Nanobody mutations at the interface with UPF0235 protein EV659_103116

The starting design was a nanobody (VHH) with this sequence: QVQLQESGGGLVQAGDSLRLSCAASGRTDGIYLMGWFRQAPGKEREFVAGITVLGGVAHYADFVKGRFTISRDNVKNTVYLQMNSLKPEDTAVYYCAAFARLPTRGRYEFLSYWGQGTQVTVSS

Its target was the UPF0235 protein EV659_103116 of Rhodothalassium salexigens: MTDAGADGRAGWAVLDGAATRAEGGLRLRVKLTPKAGRTGIQGVETTAQGPALKVQVTAVPEKGRANAALTAFLAKRLGLAKRDVTLEAGATSRHKTVFIVGAPDALAPLLESTLRP

This is the structural model for those sequences.
Amino acid sequence: MTDAGADGRAGWAVLDGAATRAEGGLRLRVKLTPKAGRTGIQGVETTAQGPALKVQVTAVPEKGRANAALTAFLAKRLGLAKRDVTLEAGATSRHKTVFIVGAPDALAPLLESTLRP
Amino acid sequence: QVQLQESGGGLVQAGDSLRLSCAASGRTDGIYLMGWFRQAPGKEREFVAGITVLGGVAHYADFVKGRFTISRDNVKNTVYLQMNSLKPEDTAVYYCAAFARLPTRGRYEFLSYWGQGTQVTVSS
Repeated sequence: MTDAGADGRAGWAVLDGAATRAEGGLRLRVKLTPKAGRTGIQGVETTAQGPALKVQVTAVPEKGRANAALTAFLAKRLGLAKRDVTLEAGATSRHKTVFIVGAPDALAPLLESTLRP
Repeated sequence: QVQLQESGGGLVQAGDSLRLSCAASGRTDGIYLMGWFRQAPGKEREFVAGITVLGGVAHYADFVKGRFTISRDNVKNTVYLQMNSLKPEDTAVYYCAAFARLPTRGRYEFLSYWGQGTQVTVSS
């Protein structure tokens, strides 16, 4: 798949390109819906900013509560410590970049197996 | 330093089962993920299964299709790969891997450790 490696690595198509390799970890693009009826993953969506993992959380968007719910949900789903899943960008936007700390080649199969609906 | 010792490989017939073990020793308290990779002749090493230390969350490659199960003994720092319904295409050297995070001066270094490998051969 010739365009799956937007970060320049061949064969790198984690979550249809929603996750990309970075120094010390992976960056995961997320489109977050707060105030939902349940917390969960809705799939990968193509957005103007590229592929993004759609996630909904029950937390309200105020005072960083939805952001905290997002990172906690992902950490629990992946089996990683909370400190290893952080919000890198998009604190006041639905379009977020989450940073996941660890060896990229160890993390890639975890994301692929766990963060698909 | 972490040392990994695999065991349990061998020659079996298609349809048989094997159980691989990997014991971690040394400075194991920074390990956050352990797992198995395999490499057949002329092919790249590929992920088979992994298990997180926190919460014991298991992860599998698609080709496993429910045939393999990874588990971890928290007390012994040992992971197991139960391989059922083996096929000739499962023939490979199976490597245990451990991924560690070590604190250094206000940040983490990420290290990977690999065993020597154990041969699994599945004849038709």

All structures and outcomes here came from computation, and none from experiment. Residues are numbered sequentially along each chain, not by an antibody scheme.

The nanobody used all three binding loops (CDRs). CDR1 met target Gly102, Ala103 and Ala106. CDR2 lay along target Leu78 to Ala81, where a helix runs into a loop, and also reached Leu110. CDR3 touched target Val101, Gly102 and Ala106, as well as the charged pair Arg83 and Asp84. From the framework, binder Phe47 rested on target Pro109.

1. The first mutant combined F99L and F110L in CDR3, where Phe99 had rested on target Ala106 and Phe110 on target Val101 and Gly102. Owing to these mutations, the complex was predicted to weaken greatly, and no reliable pose emerged. Leucine may have covered less surface than the rings did, but the two effects could not be separated.

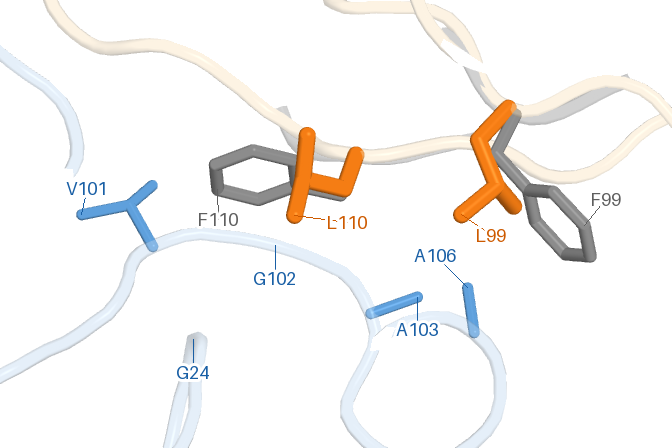
F99L and F110L laid onto the earlier pose near target Val101, Gly102 and Ala106, with old side chains gray, new ones orange and target residues blue. Dashes in these pictures mark polar contacts in a single prediction; the text goes by what most predictions agree on, which may be fewer bonds.

2. T52D changed a CDR2 threonine that lay against target Gly79 and hydrogen-bonded to its backbone. By prediction, this mutant should bind far less tightly than the running best, still the starting design. It could not be placed with confidence. A carboxylate was probably costly to bury near backbone carbonyls and leucines.

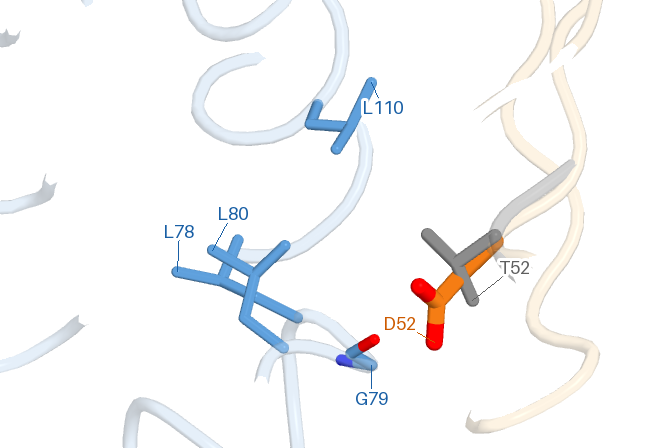
T52D laid onto the earlier pose beside target Leu78, Gly79 and Leu80.

3. L54N and F99N replaced CDR2 Leu54, which touched target Leu80 and Ala81, and CDR3 Phe99, which touched target Ala106. In a word, the prediction was worse, and by a wide margin. No dependable arrangement was found, perhaps because polar amides had replaced two hydrophobic contacts at once.

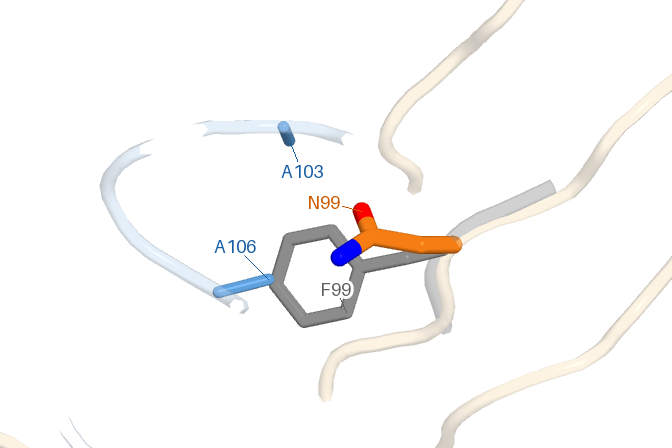
F99N laid onto the earlier pose near target Ala103 and Ala106.

4. Y32F came with T52I. In CDR1, Tyr32 had touched target Gly102 and hydrogen-bonded to the Ala103 backbone, while binder Thr52 bonded to target Gly79. The mutant was expected to show much weaker binding than the running best. Its pose was uncertain. Each mutation removed a hydroxyl, so either lost hydrogen bond may have mattered.

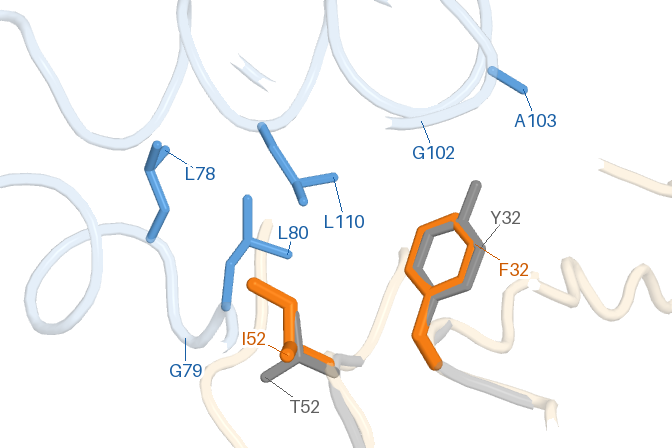
Y32F and T52I laid onto the earlier pose near target Gly79, Gly102 and Ala103.

5. L33I altered the CDR1 leucine lying against target Ala106. With this mutation, the modelled complex strengthened, and the mutant became the running best. Ile33 kept that contact and added target Leu110, while binder His59 reached target Thr114. Branching nearer the backbone apparently suited this face of the target helix.

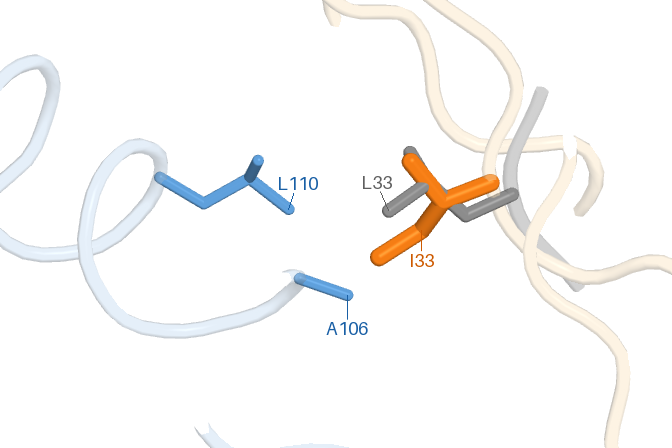
L33I beside target Ala106 and Leu110.

6. L54N, now alone on the Ile33 design, replaced the leucine touching target Leu80 and Ala81. By prediction, it should bind about as well as the running best, and it was not kept. Asn54 hydrogen-bonded to the target Leu80 backbone, while binder Ile33 lost target Ala106. The new bond may have offset the lost packing.

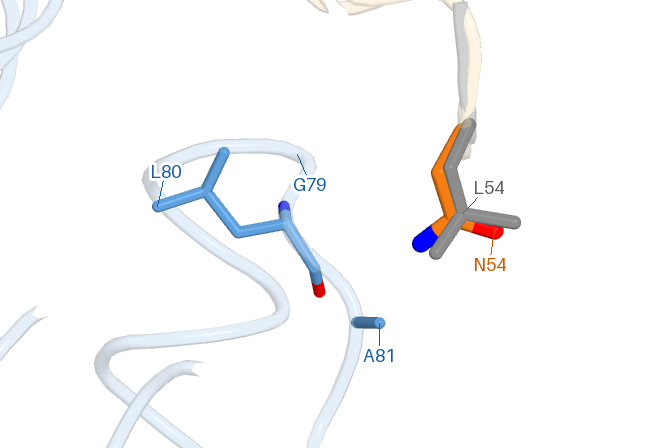
L54N beside target Gly79, Leu80 and Ala81.

7. L54Q put a longer amide in place of the same leucine, beside target Leu80 and Ala81. Summed up in a word, the computed effect was neutral, and leucine stayed. Gln54 touched only target Ala81, which suggested that this position did not require a hydrophobic side chain.

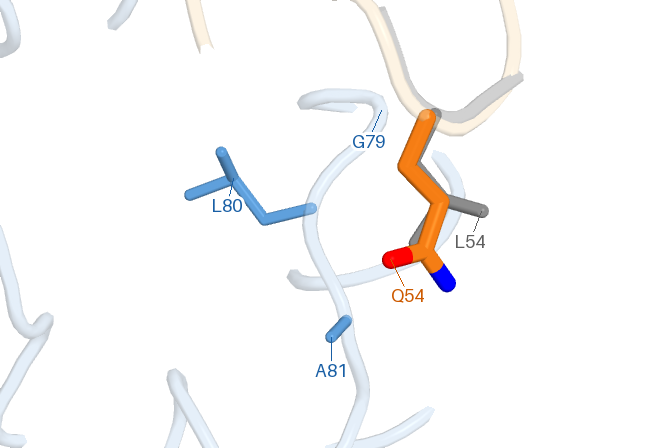
L54Q beside target Gly79, Leu80 and Ala81.

8. V57E introduced a charge where CDR2 Val57 had nestled against target Leu78 and Gly79. Far weaker binding than the running best was expected, and no trustworthy pose resulted. Although target Lys76 and Arg77 lay nearby, any attraction to them probably could not repay the loss of a compact nonpolar contact.

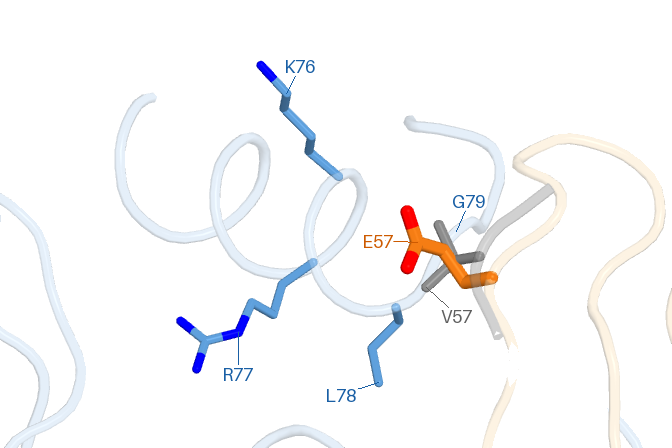
V57E near target Lys76, Arg77, Leu78 and Gly79.

9. I33F was paired with R101N. Ile33 had touched target Ala106 and Leu110, and CDR3 Arg101 had formed a salt bridge with target Asp84, close to Arg83. Owing to the pair, the complex was computed to weaken sharply, with no clear pose. A crowding ring, the missing salt bridge or both could have been responsible.

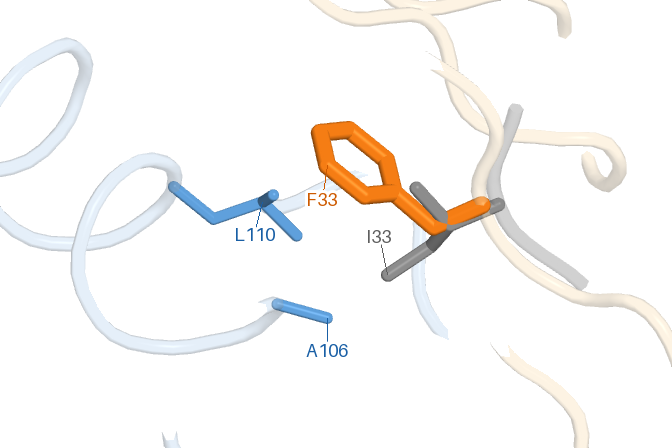
I33F near target Ala106 and Leu110.

10. T52V and H59V changed CDR2. Thr52 had bonded to target Gly79, while His59 had touched target Leu78, Leu110 and Thr114, hydrogen-bonding to the Leu78 backbone and to Thr114. This mutant should, by prediction, bind less tightly than the running best. Val52 touched target Gly79 and Leu110, and Val59 touched target Pro109, Leu110 and Ser113. Binder Gly55 gained a backbone bond to target Gly79, but binder Ile33 and Val57 lost target Leu110 and Gly79, respectively. The gains apparently fell short of replacing the side-chain hydrogen bonds.

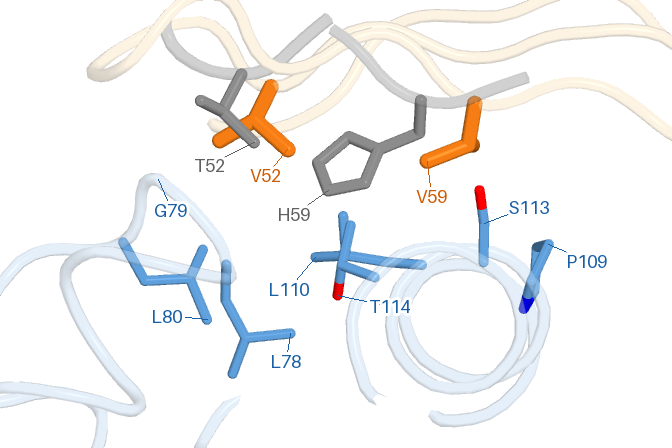
T52V and H59V near target Gly79, Pro109, Leu110 and Ser113.

11. R107K changed a CDR3 arginine that had no lasting contact with the target. The predicted result was, in a word, neutral, and the mutation was not carried forward. Lys107 only grazed target Glu23, and was probably too peripheral to matter.

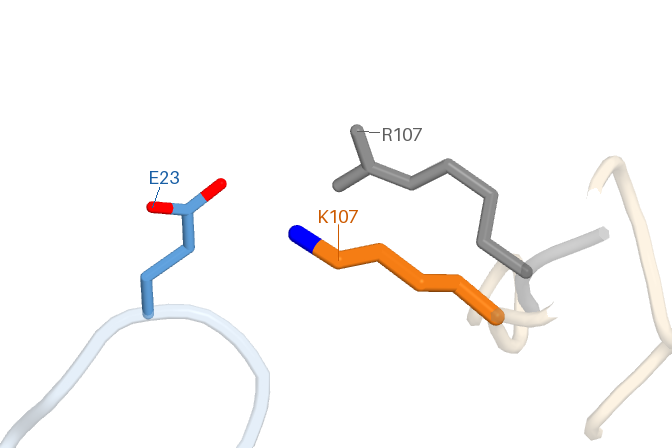
R107K near target Glu23.

12. L54N returned with V57L, altering the residues that covered target Leu78 to Ala81. The mutant was expected to bind much more weakly than the running best, and its placement was unreliable. Since L54N alone had been neutral, suspicion fell on V57L, whose longer side chain may not have fitted where valine did.

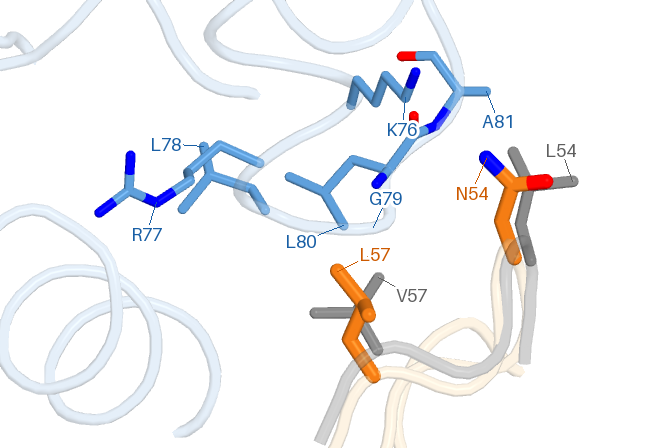
L54N and V57L along target Lys76 to Ala81.

13. T52Y and L54G replaced the threonine bonded to target Gly79 and the leucine on target Leu80 and Ala81. With these mutations, the modelled complex weakened severely, leaving no convincing pose. Tyrosine was plausibly too bulky so near the target backbone, and glycine may also have loosened CDR2.

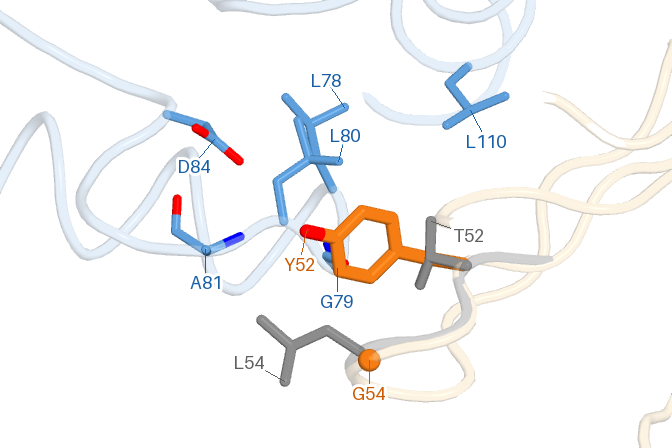
T52Y and L54G laid onto the earlier pose near target Gly79, Leu80 and Ala81.

14. L54I came with R101K. Leu54 had touched target Leu80 and Ala81, and Arg101 had paired with target Asp84 while lying near the like-charged Arg83. By prediction, this mutant should bind far more tightly than the running best, which it replaced. Ile54 only brushed target Gly79 to Ala81, and Lys101 kept the salt bridge without the close approach to Arg83. Binder Gly55 gained a backbone bond to target Gly79, and binder Tyr108 met target Val101. Reduced repulsion or a better-seated CDR2 may have helped, but neither mutation was tested alone.

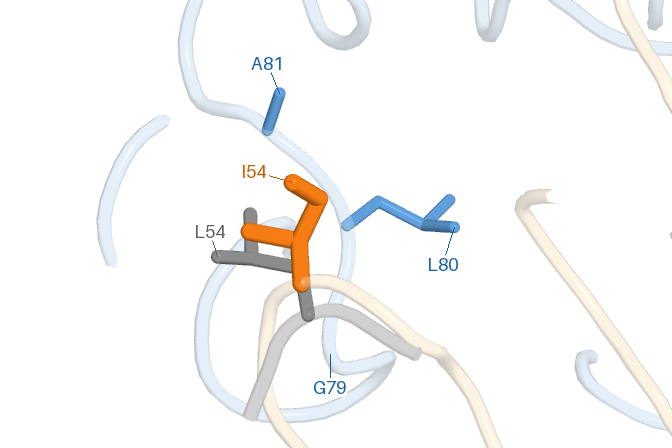
L54I beside target Gly79, Leu80 and Ala81.

15. F99L, made on this new running best, removed the ring resting on target Ala106. One word for the prediction would be neutral, so Phe99 stayed. Leu99 still touched that alanine. Binder Thr52 gained target Leu110 as Ile33 lost it, and binder His59 traded its packing and hydrogen bond with target Leu78 for contact with Pro109. A ring seemed dispensable here, hinting that F110L had hurt the first mutant, although the background differed.

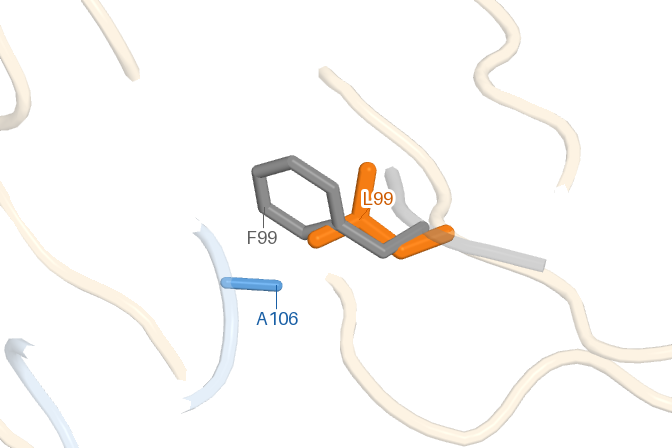
F99L beside target Ala106.

16. F99Y added a hydroxyl to the same ring on target Ala106. The mutant was expected to show stronger binding than the running best, and it took that place. Tyr99 kept the alanine contact, and binder Ile33, Thr52 and His59 shifted just as with F99L. The contacts therefore did not explain tyrosine's advantage.

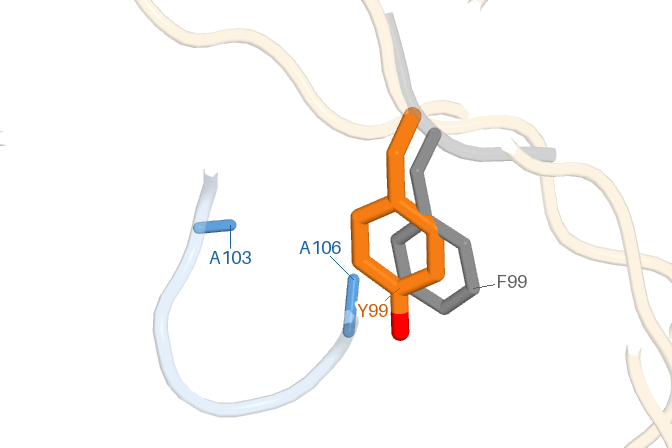
F99Y beside target Ala103 and Ala106.

The best design overall carried L33I, L54I, F99Y and R101K. Its interface was modelled with confidence, and it was predicted to bind far better than the starting design.

Its sequence was: QVQLQESGGGLVQAGDSLRLSCAASGRTDGIYIMGWFRQAPGKEREFVAGITVIGGVAHYADFVKGRFTISRDNVKNTVYLQMNSLKPEDTAVYYCAAYAKLPTRGRYEFLSYWGQGTQVTVSS

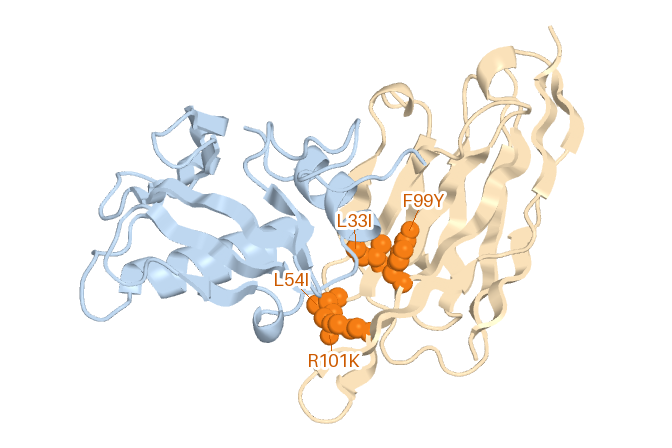
The final complex, with the target pale blue, the binder pale orange and the side chains changed from the start as orange spheres.

Against this target, the predictions favored a close CDR2 fit around target Leu78 and Gly79. That meant a small hydrogen-bonding threonine at binder position 52, a backbone bond from Gly55 and a compact valine at 57. Position 54 was more forgiving, accepting amides and ending as isoleucine.

On the target helix bearing Ala106, Pro109 and Leu110, they favored beta-branched isoleucine at binder position 33 and tyrosine over phenylalanine or leucine at 99, with Phe47 and His59 retained. Binder Tyr32, Tyr108 and Phe110 supplied aromatic cover for target Val101 to Ala103. Target Asp84 was best served by a positive partner, binder Lys101, which arrived together with Ile54 and again lay near target Arg83 in the final model.

The predictions disfavored a negative charge at binder position 52 or 57, and probably extra length at 57. Every mutant that replaced Thr52 fared worse. On evidence from paired mutations only, they also cautioned against a bulky ring at 33, an uncharged residue at 101, and giving up Tyr32, His59 or Phe110.